# Fitting an antibody to a bacterial ribonucleotide reductase

The surface this antibody Fv covers is a helix and the loops beside it, on a bacterial class II ribonucleotide reductase (the sequence may be just one domain). Charged and polar side chains share the patch with leucines, cysteines and prolines. All structures and binding outcomes described here are computed, and none is measured.

Target sequence: MQVLVLYSRQGCCLCEGLEQRLIALNLAGLGITLQVIDIDGQDVSPELKARYDLEVPVLVAQGRELPRVSPRLSSEGLFNWLHKVLVDSGLM

Starting antibody: VH: QVQLVQSGAEVKKPGASVKVSCKASGYTFTDHAINWVRQAPRQGLEWMGMILPNSGSTRYAQKFKDRVTMTRDTSTSTVYMELSSLRSEDTAVYYCARLPLYFYDDDDFPYWGQGTLVTVSS VL: DIVMTQTPLSLSVTPGQPASISCRSSESLDYPGYPPGLYWYLHKPGQPPQLLIYLVSNRASGVPDRFSGSGSGTDFTLKISRVEAEDVGVYYCMQMWMAPYTFGGGTKVEIK

Predicted complex (target, then binder):
Amino acid sequence: MQVLVLYSRQGCCLCEGLEQRLIALNLAGLGITLQVIDIDGQDVSPELKARYDLEVPVLVAQGRELPRVSPRLSSEGLFNWLHKVLVDSGLM
Amino acid sequence: QVQLVQSGAEVKKPGASVKVSCKASGYTFTDHAINWVRQAPRQGLEWMGMILPNSGSTRYAQKFKDRVTMTRDTSTSTVYMELSSLRSEDTAVYYCARLPLYFYDDDDFPYWGQGTLVTVSS
Amino acid sequence: DIVMTQTPLSLSVTPGQPASISCRSSESLDYPGYPPGLYWYLHKPGQPPQLLIYLVSNRASGVPDRFSGSGSGTDFTLKISRVEAEDVGVYYCMQMWMAPYTFGGGTKVEIK
Repeated sequence: MQVLVLYSRQGCCLCEGLEQRLIALNLAGLGITLQVIDIDGQDVSPELKARYDLEVPVLVAQGRELPRVSPRLSSEGLFNWLHKVLVDSGLM
Repeated sequence: QVQLVQSGAEVKKPGASVKVSCKASGYTFTDHAINWVRQAPRQGLEWMGMILPNSGSTRYAQKFKDRVTMTRDTSTSTVYMELSSLRSEDTAVYYCARLPLYFYDDDDFPYWGQGTLVTVSS
Repeated sequence: DIVMTQTPLSLSVTPGQPASISCRSSESLDYPGYPPGLYWYLHKPGQPPQLLIYLVSNRASGVPDRFSGSGSGTDFTLKISRVEAEDVGVYYCMQMWMAPYTFGGGTKVEIK
């Protein structure tokens, strides 16, 4: 199972909205597990926080940042978008 | 058909607690956060917090953080909001709601419970 | 906390005339690549709030095209091109940019 990382901030509507949408998908059907990283958390380095502080939410797979998600995708659209992005990035 | 059905009106004395239930149906309960919003008489709407039913994680408005507890029961698709140390200022209609996600589509319409009146009086 | 300030507090409108409601946030809601998390609700007595506009300018399903939203940064506007009797109620803007999510103070719209 590959890990899809979501860099996030608690209380951010963008971040929490994307997280909720991803949880609702059949990520296991893509061979993916979701890991959410709170960039304000204690275990996050100052360098990582500075990297994403003004950019969250950010999706990362195998160390590569994915393109930004369109806010108006359906659940099927989001699933298809994620599949396409992973294929186009050579990660599937 | 998505529905959020809340428990009935309550009358409480100052210092007591109240627990309002919100039963969800017509969708996958764990896929959407449930928010709590209240409105005191002749006042505006006030967001109290939210719960993510899949994990049980919560976010509370600072004003309520020390007095509110939100929980869920996935086996009955029900969310609970408990507010303790009640004061007369807590008299309000309390709503549970599935608010619009930022990543909104036409099928992700927001839904509100019918509201629960909580009256705090001596 | 992001404070949302609405003006006017109340509005008395002759049917068929336009109405305009202003909402100002204490912090910019702009974010590159994403529309602001700014929403408009109508709350009628005895009913739950009804979503009118999401993400600044998008009408929710079933909302008539006489309602429109616009704005950016800290300044947002809801317009009703021709007010009808069914539009009576209290209008709220809401930000969902960062928790705690906050509503404006409300604008009561009445028919003259």

Antibody residues carry H: or L: for the heavy or light chain and are numbered sequentially along each, without an antibody numbering scheme. Target residues have no prefix. Each trial makes a substitution in the template, the best design so far, and is compared with it.

## The helix and its neighboring loops

What does H:p.Asp31Val do in CDR-H1, where the aspartate rests against Ala24? Predicted affinity is higher, and this variant becomes the template. Valine touches both Ile23 and Ala24, while H:Met50 gains a contact with Glu16. A branched hydrocarbon probably suits this nonpolar stretch of helix better than a carboxylate.

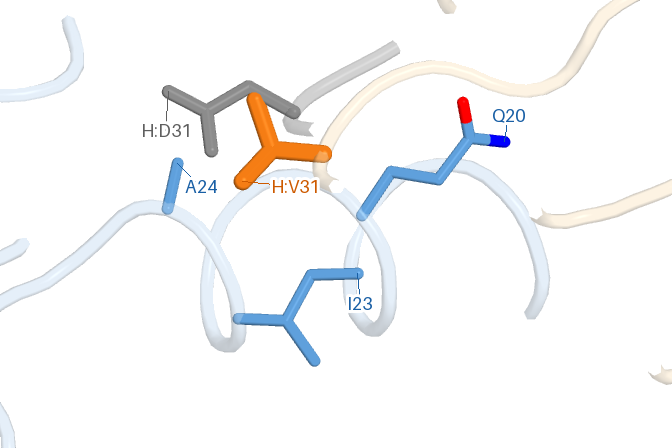
H:p.Asp31Val beside Gln20, Ile23 and Ala24, with the old side chain gray, the new one orange and target residues blue. Each close-up shows one of several predicted models, with close polar atoms joined by dashes; the discussion ignores those that don't recur across predictions.

Can L:p.Tyr31Gln replace a CDR-L1 tyrosine that touches Leu14 and hydrogen-bonds to Arg68 and the backbones of Leu54 and Val56? Predicted binding is greatly reduced, so the tyrosine stays. No reliable complex emerges, which suggests that glutamine cannot make up for those interactions in this template.

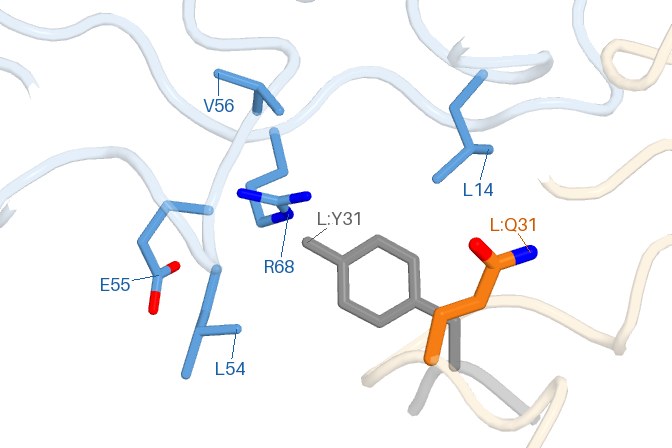
L:p.Tyr31Gln with Leu14, Leu54, Glu55, Val56 and Arg68.

How does H:p.Leu52Met fare in CDR-H2, where leucine lies against Gln20 and Ile23? The variant is predicted to bind worse. Methionine keeps Gln20 but loses Ile23, perhaps because an unbranched chain fills the space less snugly.

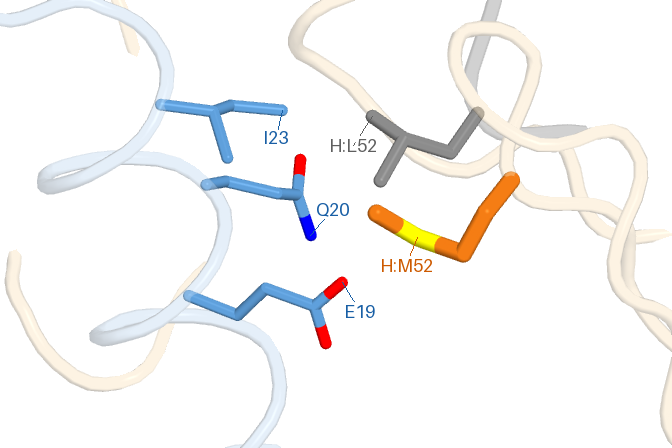
H:p.Leu52Met near Glu19, Gln20 and Ile23.

In CDR-H3, H:Phe103 nestles among Leu14, Gly17, Leu18, Arg21 and the Val69 to Pro71 loop, and its backbone hydrogen-bonds to Arg21. What follows from H:p.Phe103Glu? Predicted affinity is much lower. The variant cannot be placed with confidence, and the likely cause is a charge entering a largely nonpolar pocket that the ring fills.

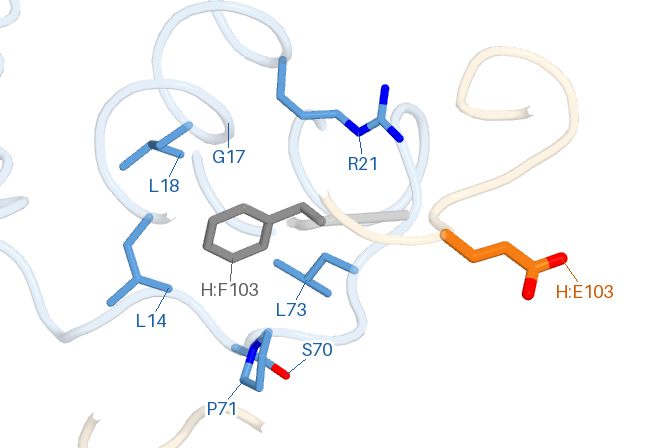
H:p.Phe103Glu overlaid on the template's pose, among Leu14, Gly17, Leu18, Arg21 and Pro71.

## The loop around Pro71

L:Tyr34 in CDR-L1 touches Leu14 and Pro71 and hydrogen-bonds to the Val69 backbone. What happens when L:p.Tyr34Phe removes its hydroxyl? Predicted binding is sharply reduced. There is no dependable structure to inspect, but since the ring remains, the missing hydrogen bond is the natural suspect.

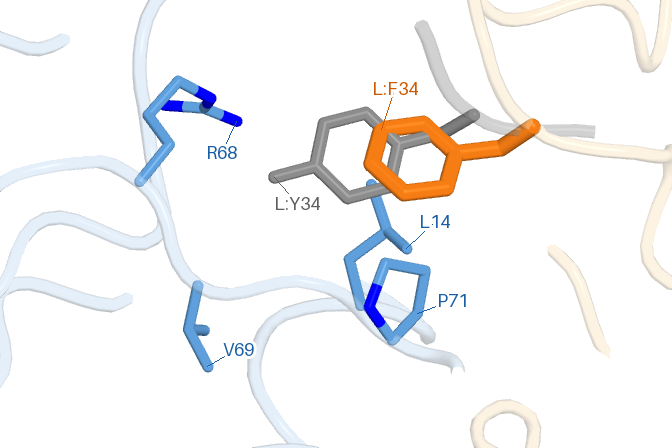
L:p.Tyr34Phe with Leu14, Arg68, Val69 and Pro71.

And if L:p.Tyr34Val puts a small branched side chain among the same neighbors? This too is predicted to bind far worse, and its placement is uncertain. Both replacements lack the hydroxyl, which suggests that nonpolar character alone is insufficient here.

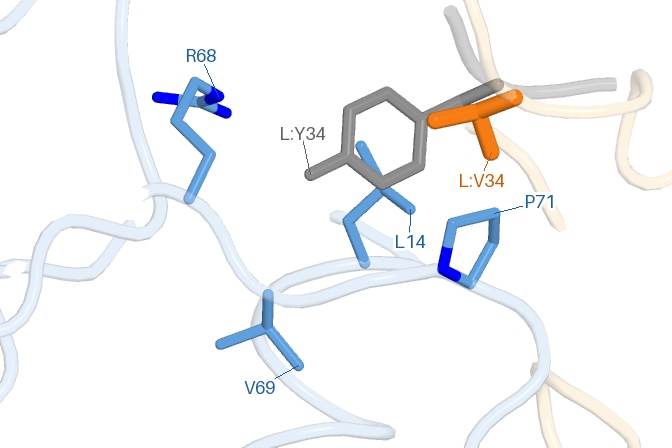
L:p.Tyr34Val overlaid on the template's pose, near Leu14, Arg68, Val69 and Pro71.

What does L:p.Asn58Asp bring to CDR-L2, where asparagine only grazes Arg72? Predicted affinity is lower. Aspartate forms a salt bridge with Arg72 and some contacts appear elsewhere, but L:Tyr34 loses its bond to Val69 and H:Met50 leaves Glu16. The new charge pair may not repay those losses.

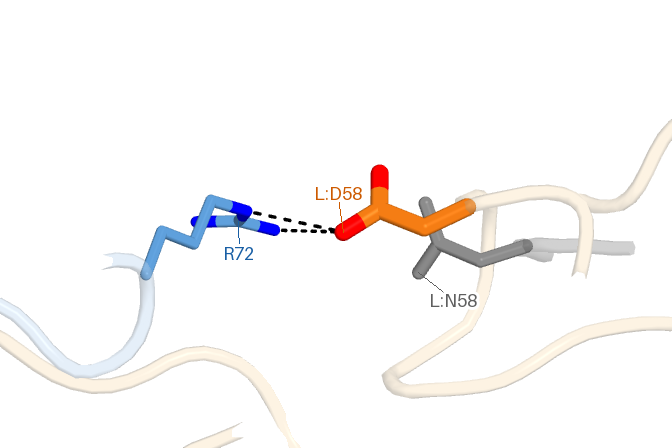
L:p.Asn58Asp next to Arg72.

## The helix from Gln20 to Ala24

How does H:p.Asn54Arg affect a CDR-H2 position that leans on Ile23? Predicted binding is reduced. Arginine still touches Ile23, so the local contacts do not explain the result. Farther off, L:Tyr31 gains packing against Leu54, while H:Met50 parts from Glu16 and L:Met98 from Cys12.

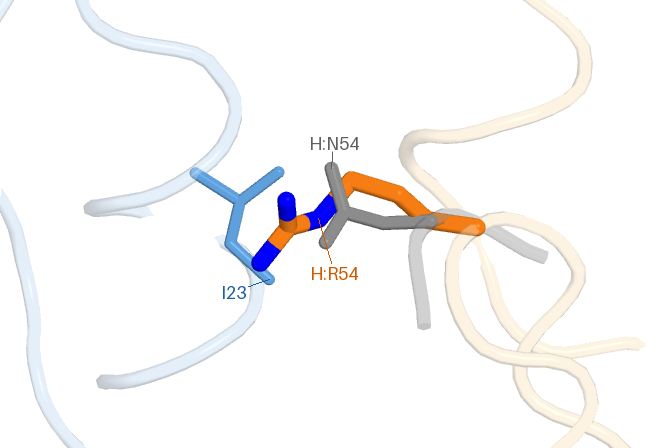
H:p.Asn54Arg next to Ile23.

What if H:p.Val31Ala shortens the valine that spans Ile23 and Ala24? The design is predicted to bind worse, and valine stays. Alanine, like the original aspartate, reaches only Ala24. Contacts also shift elsewhere, but valine's nonpolar reach toward Ile23 plausibly explains its advantage in this template.

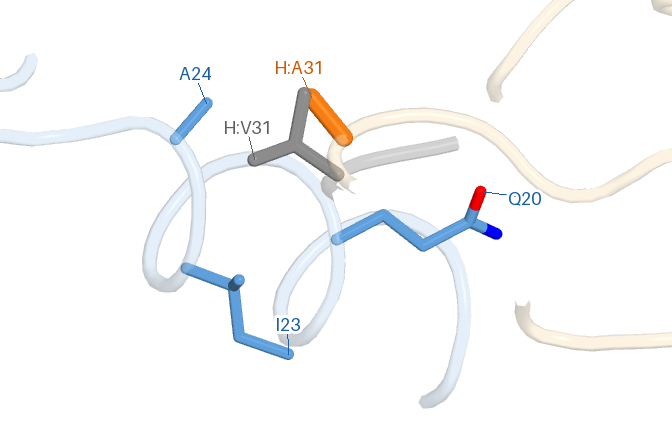
H:p.Val31Ala beside Gln20, Ile23 and Ala24.

What comes of H:p.Leu101Gly, which removes a CDR-H3 side chain lying against Gln20 and Arg21? Predicted binding is improved, and glycine joins the template. It merely brushes Cys13, while L:Tyr34 gains Arg68 and L:Tyr101 gains Cys13. Meanwhile H:Val31 loses Ile23, H:Met50 loses Glu16, and the H:Ala33 backbone gives up its hydrogen bond to Gln20. These exchanges offer no clear explanation, though a smaller, more flexible residue may let the loop settle differently.

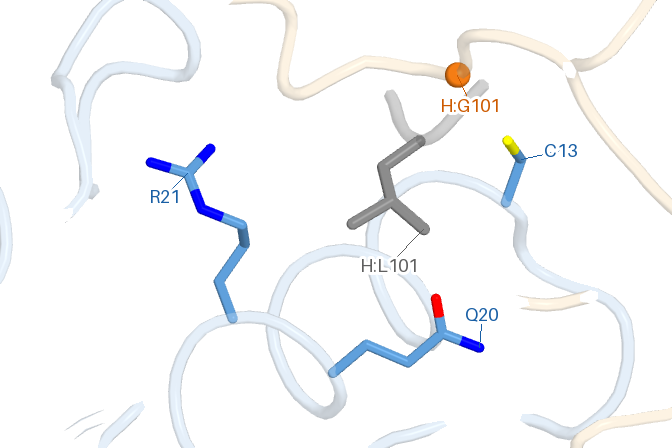
H:p.Leu101Gly with Cys13, Gln20 and Arg21.

## Around Cys13 and Glu16

H:Arg59 in CDR-H2 forms a salt bridge with Glu16, so what does H:p.Arg59Asn do? Predicted affinity is far lower, with no convincing bound arrangement. Asparagine is short and neutral, and the lost charge pair is the probable cost.

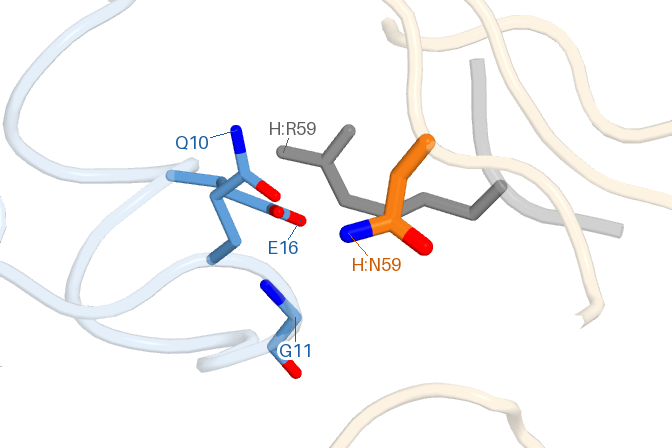
H:p.Arg59Asn near Gln10, Gly11 and Glu16.

How does CDR-L3 respond to L:p.Tyr101Ser, at a ring that sits against Cys13? The variant is predicted to bind worse. Serine hardly reaches Cys13, and new contacts from H:Asp105 to Ser74 and the Ser75 backbone apparently do not compensate.

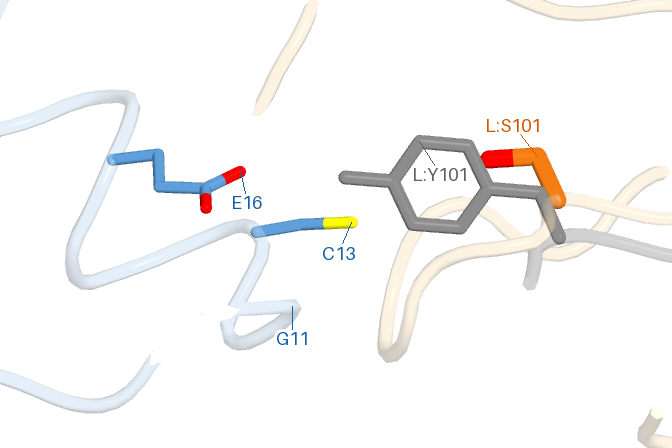
L:p.Tyr101Ser with Gly11, Cys13 and Glu16.

What does L:p.Tyr31Gln do in the present template, where the tyrosine touches only Leu14? Predicted affinity is higher, and glutamine is carried forward. It keeps the Leu14 contact and hydrogen-bonds to the Val56 backbone, while H:Leu52 gains Glu16. The only sequence difference from the earlier attempt is H:p.Leu101Gly. With that glycine present, the tyrosine's hydrogen bonds are already gone, so replacing it probably costs less.

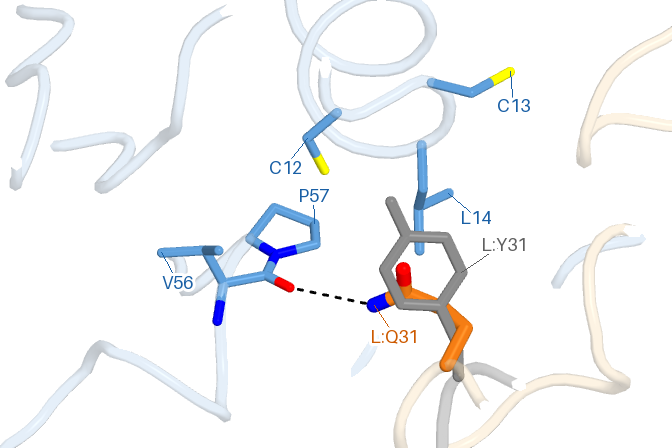
L:p.Tyr31Gln among Cys12, Cys13, Leu14, Val56 and Pro57.

Can L:p.Tyr101Arg stand in for the ring against Cys13? Predicted binding is greatly reduced, and the complex is too uncertain to read. Together with the serine result, this suggests that the site prefers a broad, uncharged side chain.

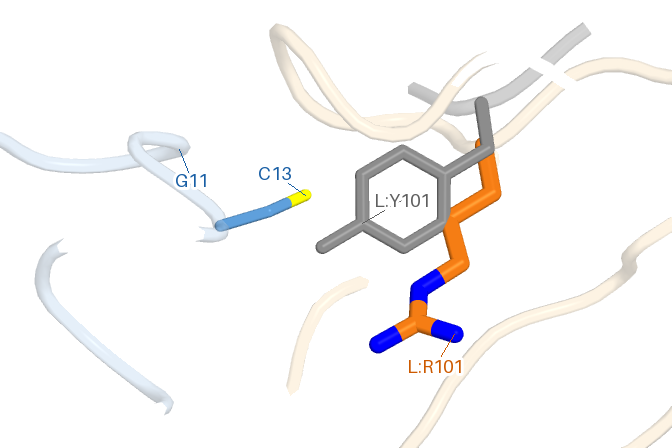
L:p.Tyr101Arg near Gly11 and Cys13.

What is the effect of H:p.Tyr102Ala, at a CDR-H3 tyrosine covering Cys13 and Leu14? The design is predicted to bind much worse. No trustworthy pose results, presumably because a methyl group cannot cover the same nonpolar surface.

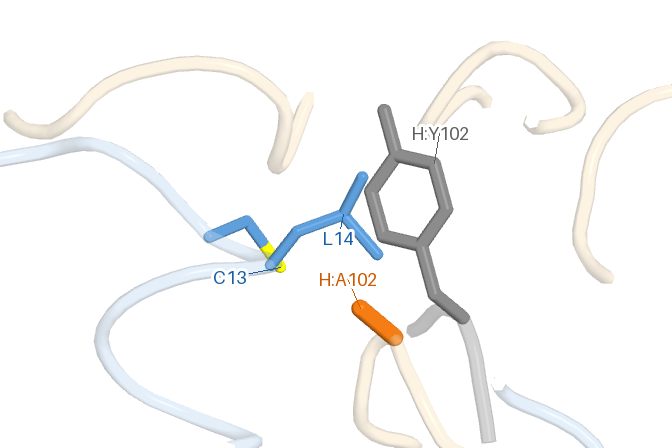
H:p.Tyr102Ala beside Cys13 and Leu14.

## The whole interface

The best design combines H:p.Asp31Val, H:p.Leu101Gly and L:p.Tyr31Gln. Its predicted affinity is much higher than the starting antibody's, and its interface is modelled with confidence.

Final antibody: VH: QVQLVQSGAEVKKPGASVKVSCKASGYTFTVHAINWVRQAPRQGLEWMGMILPNSGSTRYAQKFKDRVTMTRDTSTSTVYMELSSLRSEDTAVYYCARLPGYFYDDDDFPYWGQGTLVTVSS VL: DIVMTQTPLSLSVTPGQPASISCRSSESLDQPGYPPGLYWYLHKPGQPPQLLIYLVSNRASGVPDRFSGSGSGTDFTLKISRVEAEDVGVYYCMQMWMAPYTFGGGTKVEIK

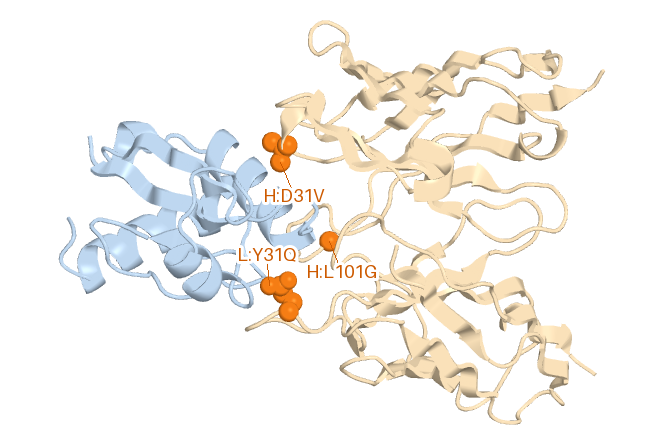
The final complex, with the target pale blue, the antibody pale orange and side chains that differ from the start as orange spheres.

The predictions favor an aromatic core: H:Phe103 between helix and loop, H:Tyr102 over Cys13 and Leu14, and L:Tyr101 against Cys13. Around it, they favor a tyrosine at L:34 whose hydroxyl reaches the Val69 backbone, and a long, positive side chain at H:59 facing Glu16. The final model also pairs H:Asp105 with Arg21 and has backbone hydrogen bonds to Gly11, Cys13 and Pro71, though no trial tests these directly.

Elsewhere, the preferred residues are valine at H:31, leucine at H:52 and glycine at H:101, with glutamine at L:31 favored only alongside that glycine. The predictions argue against shrinking the core rings or swapping them for charged groups, and against adding charge with arginine at H:54 or aspartate at L:58, even though the latter makes a salt bridge.